A histidine on one of the target's helices sits at the middle of this binding site, with aspartates on a neighbouring helix and a leucine and an alanine close by. The target is a bacterial DNA-binding protein, and the binder is a nanobody.

Target sequence: MSDDDQEQTRKDFGDAVNMTAATLEKWLGTDESKEVGDKQSGESTGHASGRRIVSLLRKKRDDLTDDDLKHMRKVVGYVHRHLAQRPGGDVEDSRWRYSLMNWGHDPLEK

Starting nanobody: EVQLVESGGGLVQPGGSLTLSCAASGFTFSSFTMAWYRQAPGKKRELVAGVTSLGITFYMDSVKGRFTISRDNAKNSVYLQMNSLRAEDTAVYYCAALRLYSRIFRYWGQGTLVTVSS

Predicted starting complex, target first:
């Protein structure tokens, strides 16, 4: 990945993840966060991704590995896919919103 | 003026293949997520596939492994390769240019009809 691609990945990640590390970490501790998504070994893929996003938000840019950048691209893809499929009606307590929040994006946050 | 022009729709037999194309103009193509949606009669428009500005792709579950989205930023074009087509894939397919943060915004094409029928 070129330096320009890495920088664009970081920018896209910063745009997609609109929750702070502290806010996301608090959310991940809730029952709602833990109940959404498919579980494999007692923790959903989305919940595990959220914890990794907290770690990424706290890393210095020079400490990001290639695997970290791969996960950032996965986060951008997930957020875009779910935003492109916003359900009708009130979304405040929806699995759609809660799934996005596990990936660091609250669609109701301005 | 934003334009999205779809082409490549038509009649195809089940199990067949078709390539849809979308030519874009009037906006900074490389900065948008590009997507294909479809709408069958009596149904809501649904996302089929998308590709971000960095080439990150995503698909609805029912088309994964059968459809491939790609983009060519030099030609301001996005493509949907559709393989192993089924009758339930029959729909009008729409190209969309998406801006998905802060203020969600979509530009739409006119649509191209895909009919999968023996």
């Amino acid at each position: 990945m070129s330096d320009d691609d890495q920088e664009q990945t970081r920018k896209d990640f910063g745009d997609a993840v609109n929750m702070t590390a502290a806010t996301l970490e608090k959310w991940l501790g809730t029952d709602e966060s833990k109940e959404v998504g498919d579980k494999q070994s007692g923790e959903s893929t989305g919940h595990a991704s959220g914890r990794r996003i907290v770690s990424l938000l706290r890393k210095k840019r020079d400490d990001l590995t290639d695997d970290d950048l791969k996960h950032m691209r996965k986060v951008v893809g997930y957020v875009h896919r779910h935003l492109a499929q916003r359900p009708g009606g009130d979304v405040e307590d929806s699995r759609w919103r809660y799934s996005l929040m596990n990936w660091g994006h609250d669609p109701l946050e301005k | 003026e934003v334009q999205l022009v779809e082409s490549g729709g038509g009649l195809v037999q089940p199990g067949g293949s078709l390539t849809l194309s979308c030519a874009a103009s009037g906006f900074t193509f490389s900065s948008f997520t590009m997507a294909w949606y479809r709408q069958a009669p009596g149904k809501k428009r649904e996302l089929v596939a998308g590709v971000t500005s960095l080439g990150i792709t995503f698909y609805m579950d029912s088309v994964k492994g059968r459809f491939t989205i790609s983009r060519d930023n030099a030609k301001n074009s996005v493509y949907l390769q559709m393989n192993s087509l089924r009758a339930e894939d029959t729909a009008v397919y729409y190209c969309a240019a998406l801006r998905l943060y802060s203020r969600i915004f979509r530009y739409w094409g006119q649509g191209t009809l895909v009919t999968v029928s023996s």

Every structure and outcome here is a model's prediction, untested by experiment. Residues are numbered sequentially, without an antibody scheme. Each mutant is made from the template, the best design so far, and compared with it.

## Mutant 1: T33Y

The binder's Thr33, in CDR1, hydrogen-bonds to that central histidine, His80. With T33Y the design ranks higher and becomes the template. The tyrosine rests against His80, while binder residues Thr52, Phe58 and Leu100 lose their packing there. Contact between the two rings may more than repay the lost hydrogen bond.

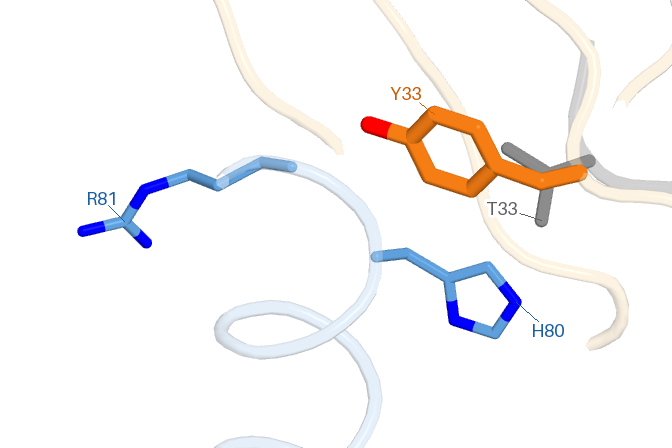
T33Y beside target His80 and Arg81, with the old side chain gray, the new one orange and target residues blue. The close-ups each come from a single predicted structure, whose polar contacts are dashed; a bond that most other predictions lack is treated as absent in the text.

## Mutant 2: L54G

L54G removes a CDR2 side chain that lies against target Gln8. The mutant comes out far behind in the prediction, with no reliable placement on the target. Lost packing or a more flexible loop could be responsible in this template.

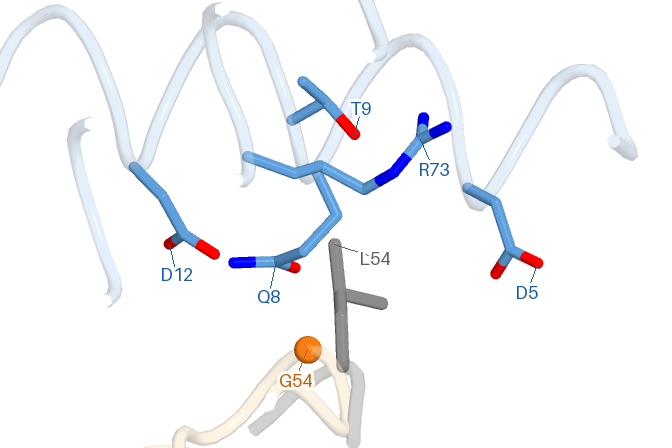
L54G laid onto the template's pose, near target Gln8, Thr9 and Asp12.

## Mutant 3: F32Y, Y33D, L100I, R106L

In the binder, Tyr33 touches target His80 and CDR3's Leu100 touches target Leu83 and Ala84, while Phe32 and Arg106 make no lasting contact. Editing all four ranks far lower. No dependable complex emerges. Replacing a ring with charged aspartate may be costly, but the edits cannot be separated.

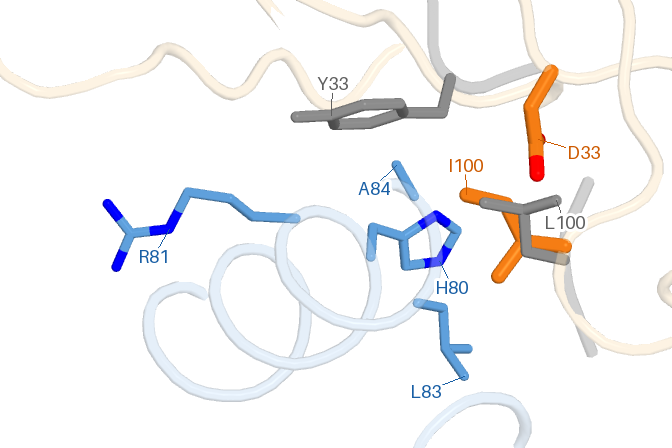
L100I and Y33D near target His80, Leu83 and Ala84.

## Mutant 4: Y33H, L54F, L100F

Histidine replaces the tyrosine on target His80, and phenylalanines replace the leucines on target Gln8 and the Leu83–Ala84 patch. The combination is predicted to diminish binding greatly. The binder finds no convincing position, perhaps because rigid rings fit poorly where the leucines sit, though any of the edits could be responsible.

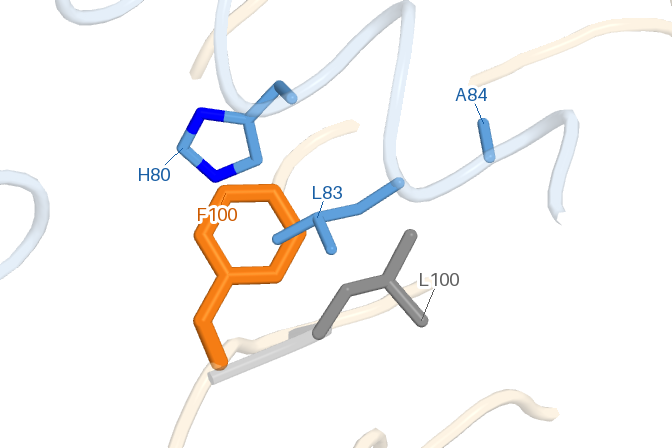
L100F laid onto the template's pose, near target His80, Leu83 and Ala84.

## Mutant 5: Y33G

Y33G takes away the binder ring that leans on target His80. This mutant ranks far lower, and its binding mode is uncertain. Glycine offers neither tyrosine's surface nor threonine's hydroxyl, which probably leaves the histidine without a partner here.

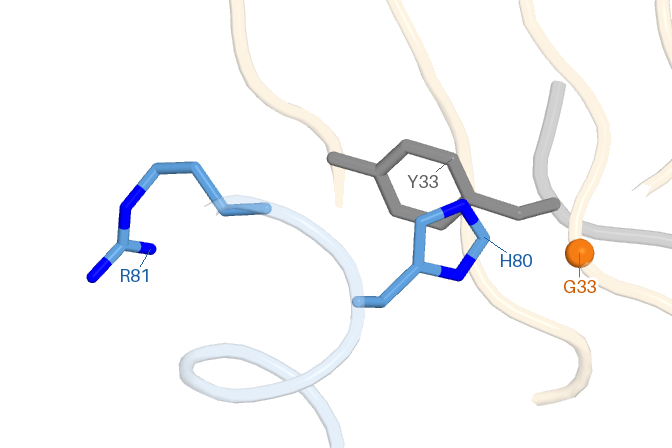
Y33G beside target His80 and Arg81.

## Mutant 6: S53F

Ser53 in CDR2 only grazes target Asp12. S53F puts the design far behind in the prediction, without a trustworthy pose. A bulky nonpolar ring is plausibly a poor neighbour for a carboxylate, which prefers water or polar partners.

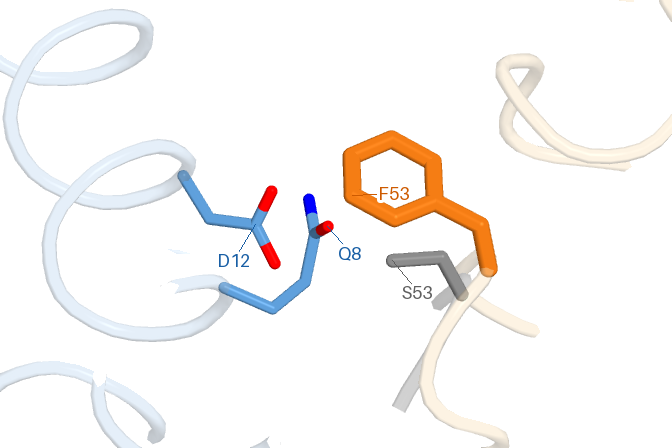
S53F beside target Gln8 and Asp12.

## Mutant 7: Y33L

Y33L swaps the binder's ring on target His80 for a branched aliphatic side chain. Predicted binding diminishes sharply, and the model cannot settle the complex. Hydrophobic bulk alone seems insufficient, since leucine can neither hydrogen-bond through its side chain nor present a flat face.

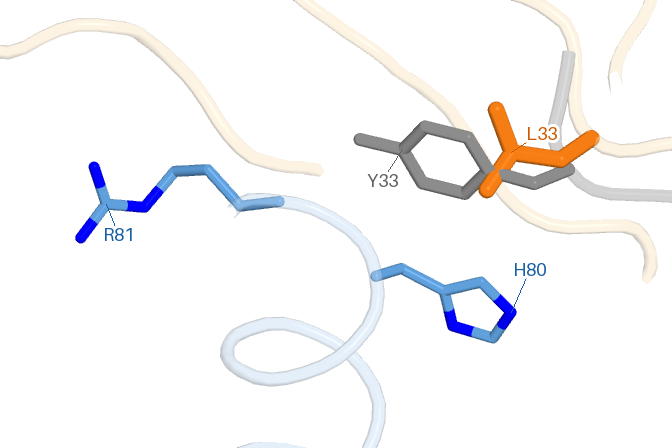
Y33L beside target His80 and Arg81.

## Mutant 8: T52A

Thr52 in CDR2 brushes target Gly77 and His80. Trimming it with T52A ranks lower. The alanine holds no steady contact and the binder shifts, its Leu100 taking over target Asp15 and Ala16 from its Tyr101. Threonine may help seat the loops despite its light touch.

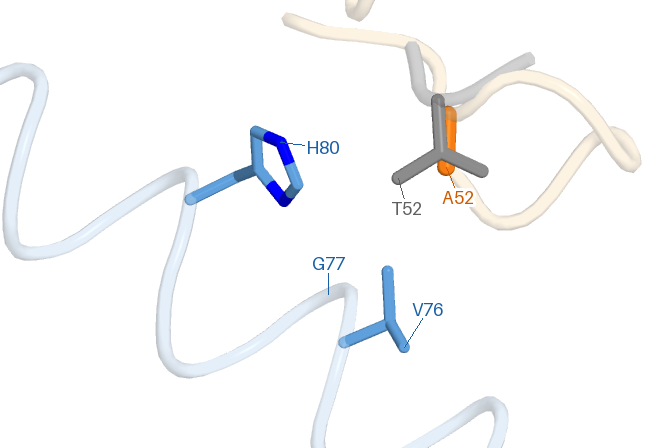
T52A near target Val76, Gly77 and His80.

## Mutant 9: F58W

F58W enlarges the CDR2 ring lying against target Arg81. The mutant comes out ahead in the prediction and is the new template, carrying Tyr33 and Trp58. The tryptophan stays on Arg81, where a broader ring may better suit the positive side chain. Binder Leu54 also reaches target Asp5 and CDR3 contacts rearrange, so the benefit need not be local.

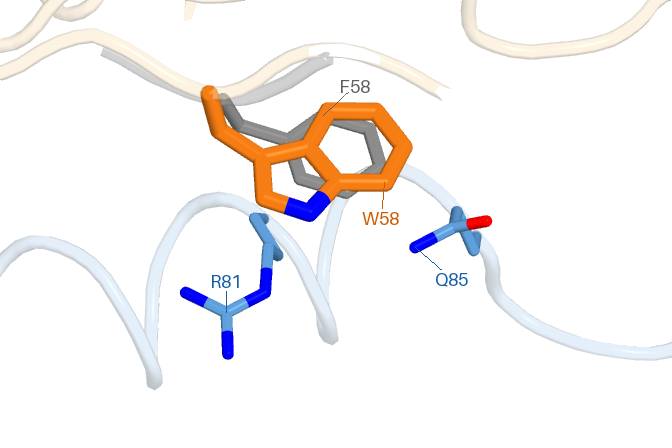
F58W beside target Arg81 and Gln85.

## Mutant 10: Y33T, S53R, I56Y

In this template, Tyr33 rests on target His80, Ser53 hydrogen-bonds to target Asp12, and Ile56 has no stable partner. Together the edits rank higher, and all are carried forward.

The binder shifts, and Thr33 regains its hydrogen bond to His80, which binder Tyr101 now bonds as well. Arg53 forms a salt bridge with target Asp12 and a hydrogen bond with Gln8, while Tyr56 lies along target Arg73, Lys74 and Gly77. Charge pairing is an attractive explanation, but no mutant isolates it.

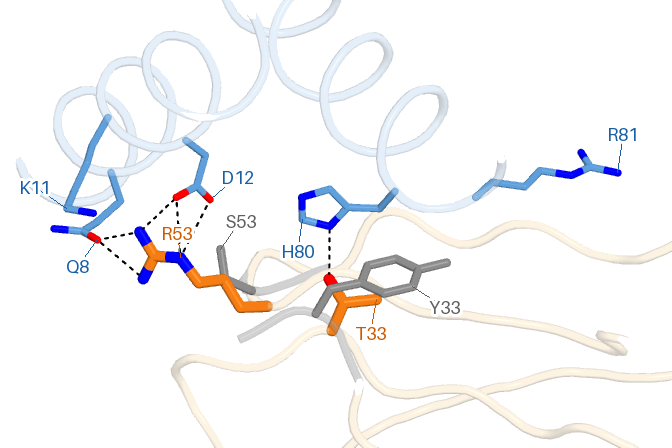
S53R and Y33T near target Gln8, Asp12 and His80.

## Mutant 11: W58F

Binder Trp58 now covers target Gly77, His80 and Arg81. W58F leaves the ranking about level, so the template keeps tryptophan. Phenylalanine still reaches His80 and Arg81, suggesting that either ring serves in this setting.

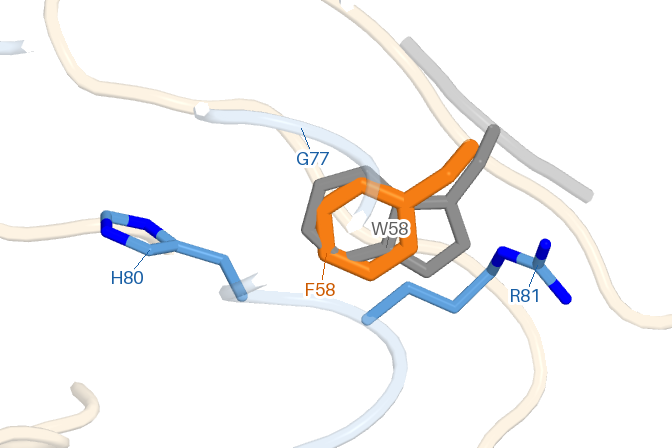
W58F beside target Gly77, His80 and Arg81.

## Mutant 12: L54G

L54G now removes a binder leucine that touches target Gln8 and Thr9. The design ranks far lower. Glycine makes only a glancing contact with target Arg73, and apparently nothing compensates for the lost packing.

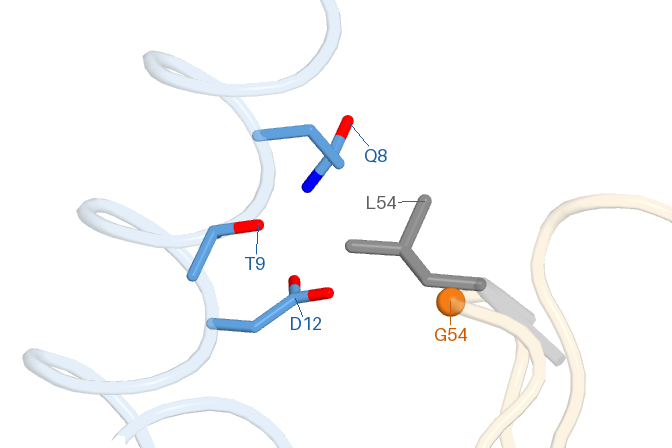
L54G near target Gln8, Thr9 and Asp12.

## Mutant 13: L54G, Y56I, W58F, R106A

These edits replace binder Leu54 on target Gln8 and Thr9, Tyr56 and Trp58 along the target helix from Arg73 to Arg81, and Arg106, which hydrogen-bonds to the backbone of target Ala84. The set is predicted to boost binding and becomes the template.

Binder Ile56 meets target Arg73 and Val76, and Phe58 meets target His80 and Arg81, while Gly54 and Ala106 make little or no contact. Binder Arg53 gives up its bond to target Gln8 but now bridges both Asp12 and Asp15, and binder Thr52 settles against His80. L54G, so costly alone, is tolerated here. Smaller side chains may let CDR2 sit differently, though no single edit can take the credit.

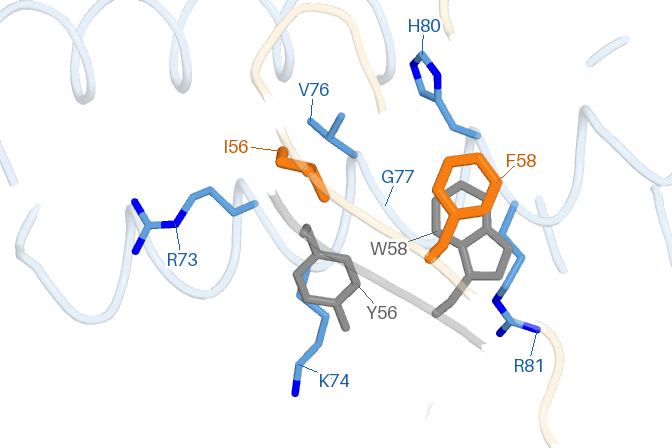
W58F and Y56I near target Arg73, Val76, His80 and Arg81.

## Mutant 14: L100V

L100V shortens the CDR3 side chain touching target His80 and Leu83. The prediction is essentially unchanged, and the template keeps leucine. Valine reaches the same residues, so a smaller aliphatic group appears sufficient.

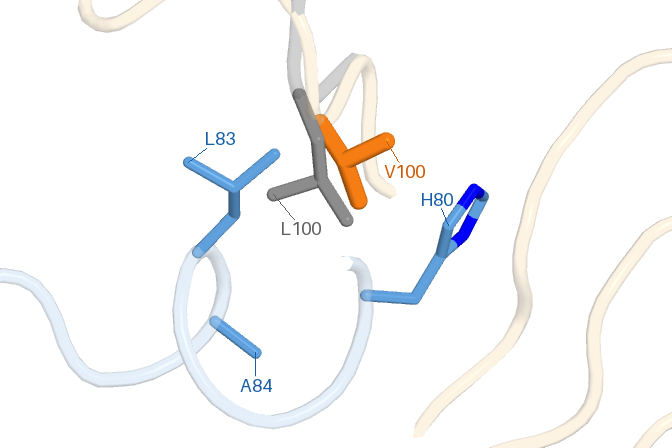
L100V near target His80, Leu83 and Ala84.

## Mutant 15: Y101I

Tyr101 in CDR3 spans target Asp15, Ala16, His80, Leu83 and His105, and hydrogen-bonds to His80. Y101I ranks about the same and is not kept. Isoleucine retains only Asp15 and Ala16, while binder Leu100 picks up target Ala84. The contacts do not explain why so much can be lost so cheaply.

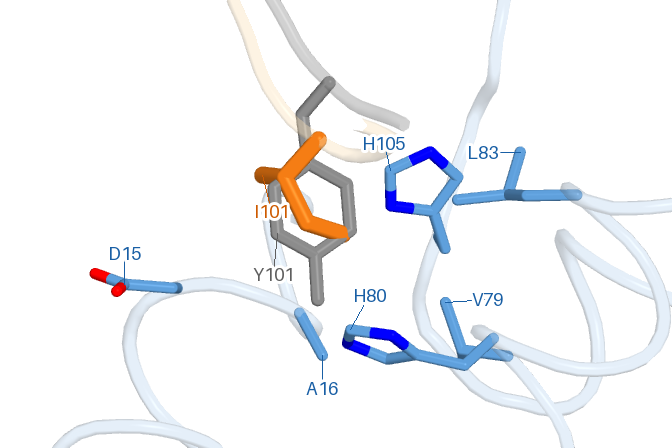
Y101I among target Asp15, Ala16, His80, Leu83 and His105.

## Mutant 16: T33F, R53S, I56G, L98M

The binder's Thr33 bonds to target His80, its Arg53 pairs with the aspartates, its Ile56 touches target Arg73 and Val76, and its Leu98 skims target Ala84. With all four replaced, the mutant falls far behind in the prediction and cannot be placed reliably. Losing the salt bridges, hydrogen bond and packing together is a likely cause.

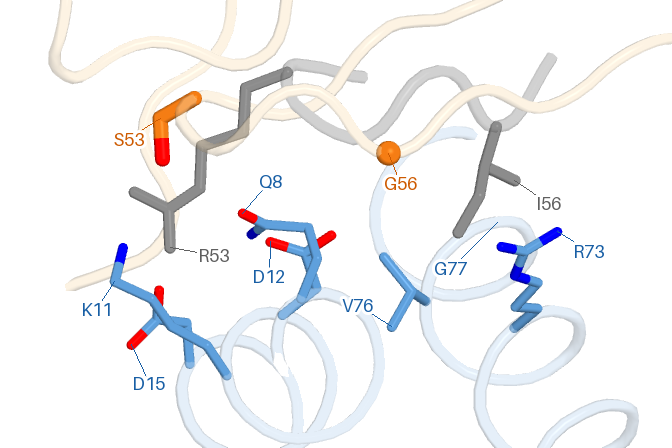
R53S and I56G near target Asp12, Asp15, Arg73 and Val76.

## Mutant 17: T33M, R53S, I56S, Y101R

Binder Thr33, Arg53 and Ile56, with those same partners, change alongside Tyr101, which reaches from target Asp15 to His80. The result ranks far lower, leaving the template as it is. No credible pose shows whether the new arginine finds an aspartate, and the cost may come from any of the edits.

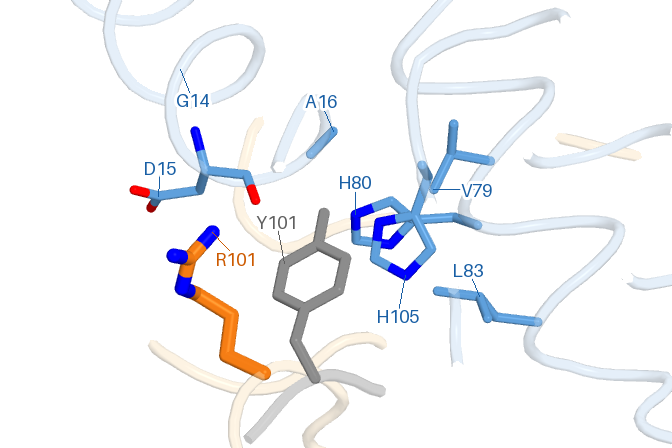
Y101R laid onto the template's pose, near target Asp15, His80 and His105.

## What the predictions favor

Mutant 13 is the best design overall. It ranks far higher than the start, has a confidently predicted interface, and differs from the start by S53R, L54G and R106A.

Final nanobody: EVQLVESGGGLVQPGGSLTLSCAASGFTFSSFTMAWYRQAPGKKRELVAGVTRGGITFYMDSVKGRFTISRDNAKNSVYLQMNSLRAEDTAVYYCAALRLYSRIFAYWGQGTLVTVSS

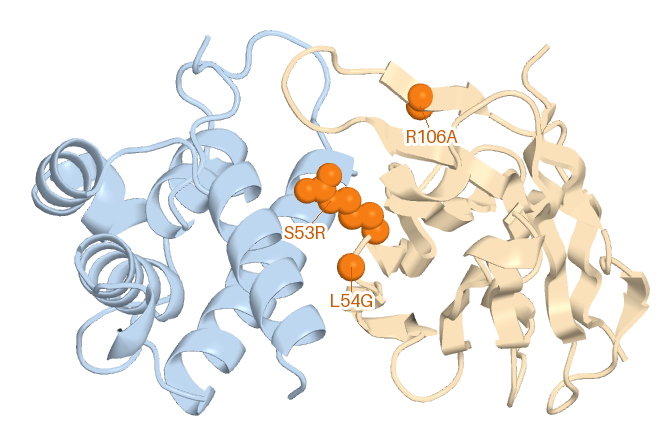
The final complex, with the target pale blue, the binder pale orange and side chains that differ from the start as orange spheres.

The predictions favor a binder that surrounds target His80, with threonine or tyrosine at position 33, threonine at 52, and an aromatic ring at 58 that also meets target Arg81. In the best design, Arg53 faces target Asp12 and Asp15 and Ile56 covers target Arg73 and Val76, though neither is tested alone. The unedited framework residues Tyr37 and Leu47 hold the region around target Ala84. CDR3 allows some latitude, accepting leucine or valine at 100 and tyrosine or isoleucine at 101.

The predictions disfavor glycine or leucine at binder position 33, alanine at 52 and phenylalanine at 53. They also favor keeping leucine at 54 over glycine when that edit comes alone, so a side chain is best judged together with its neighbours.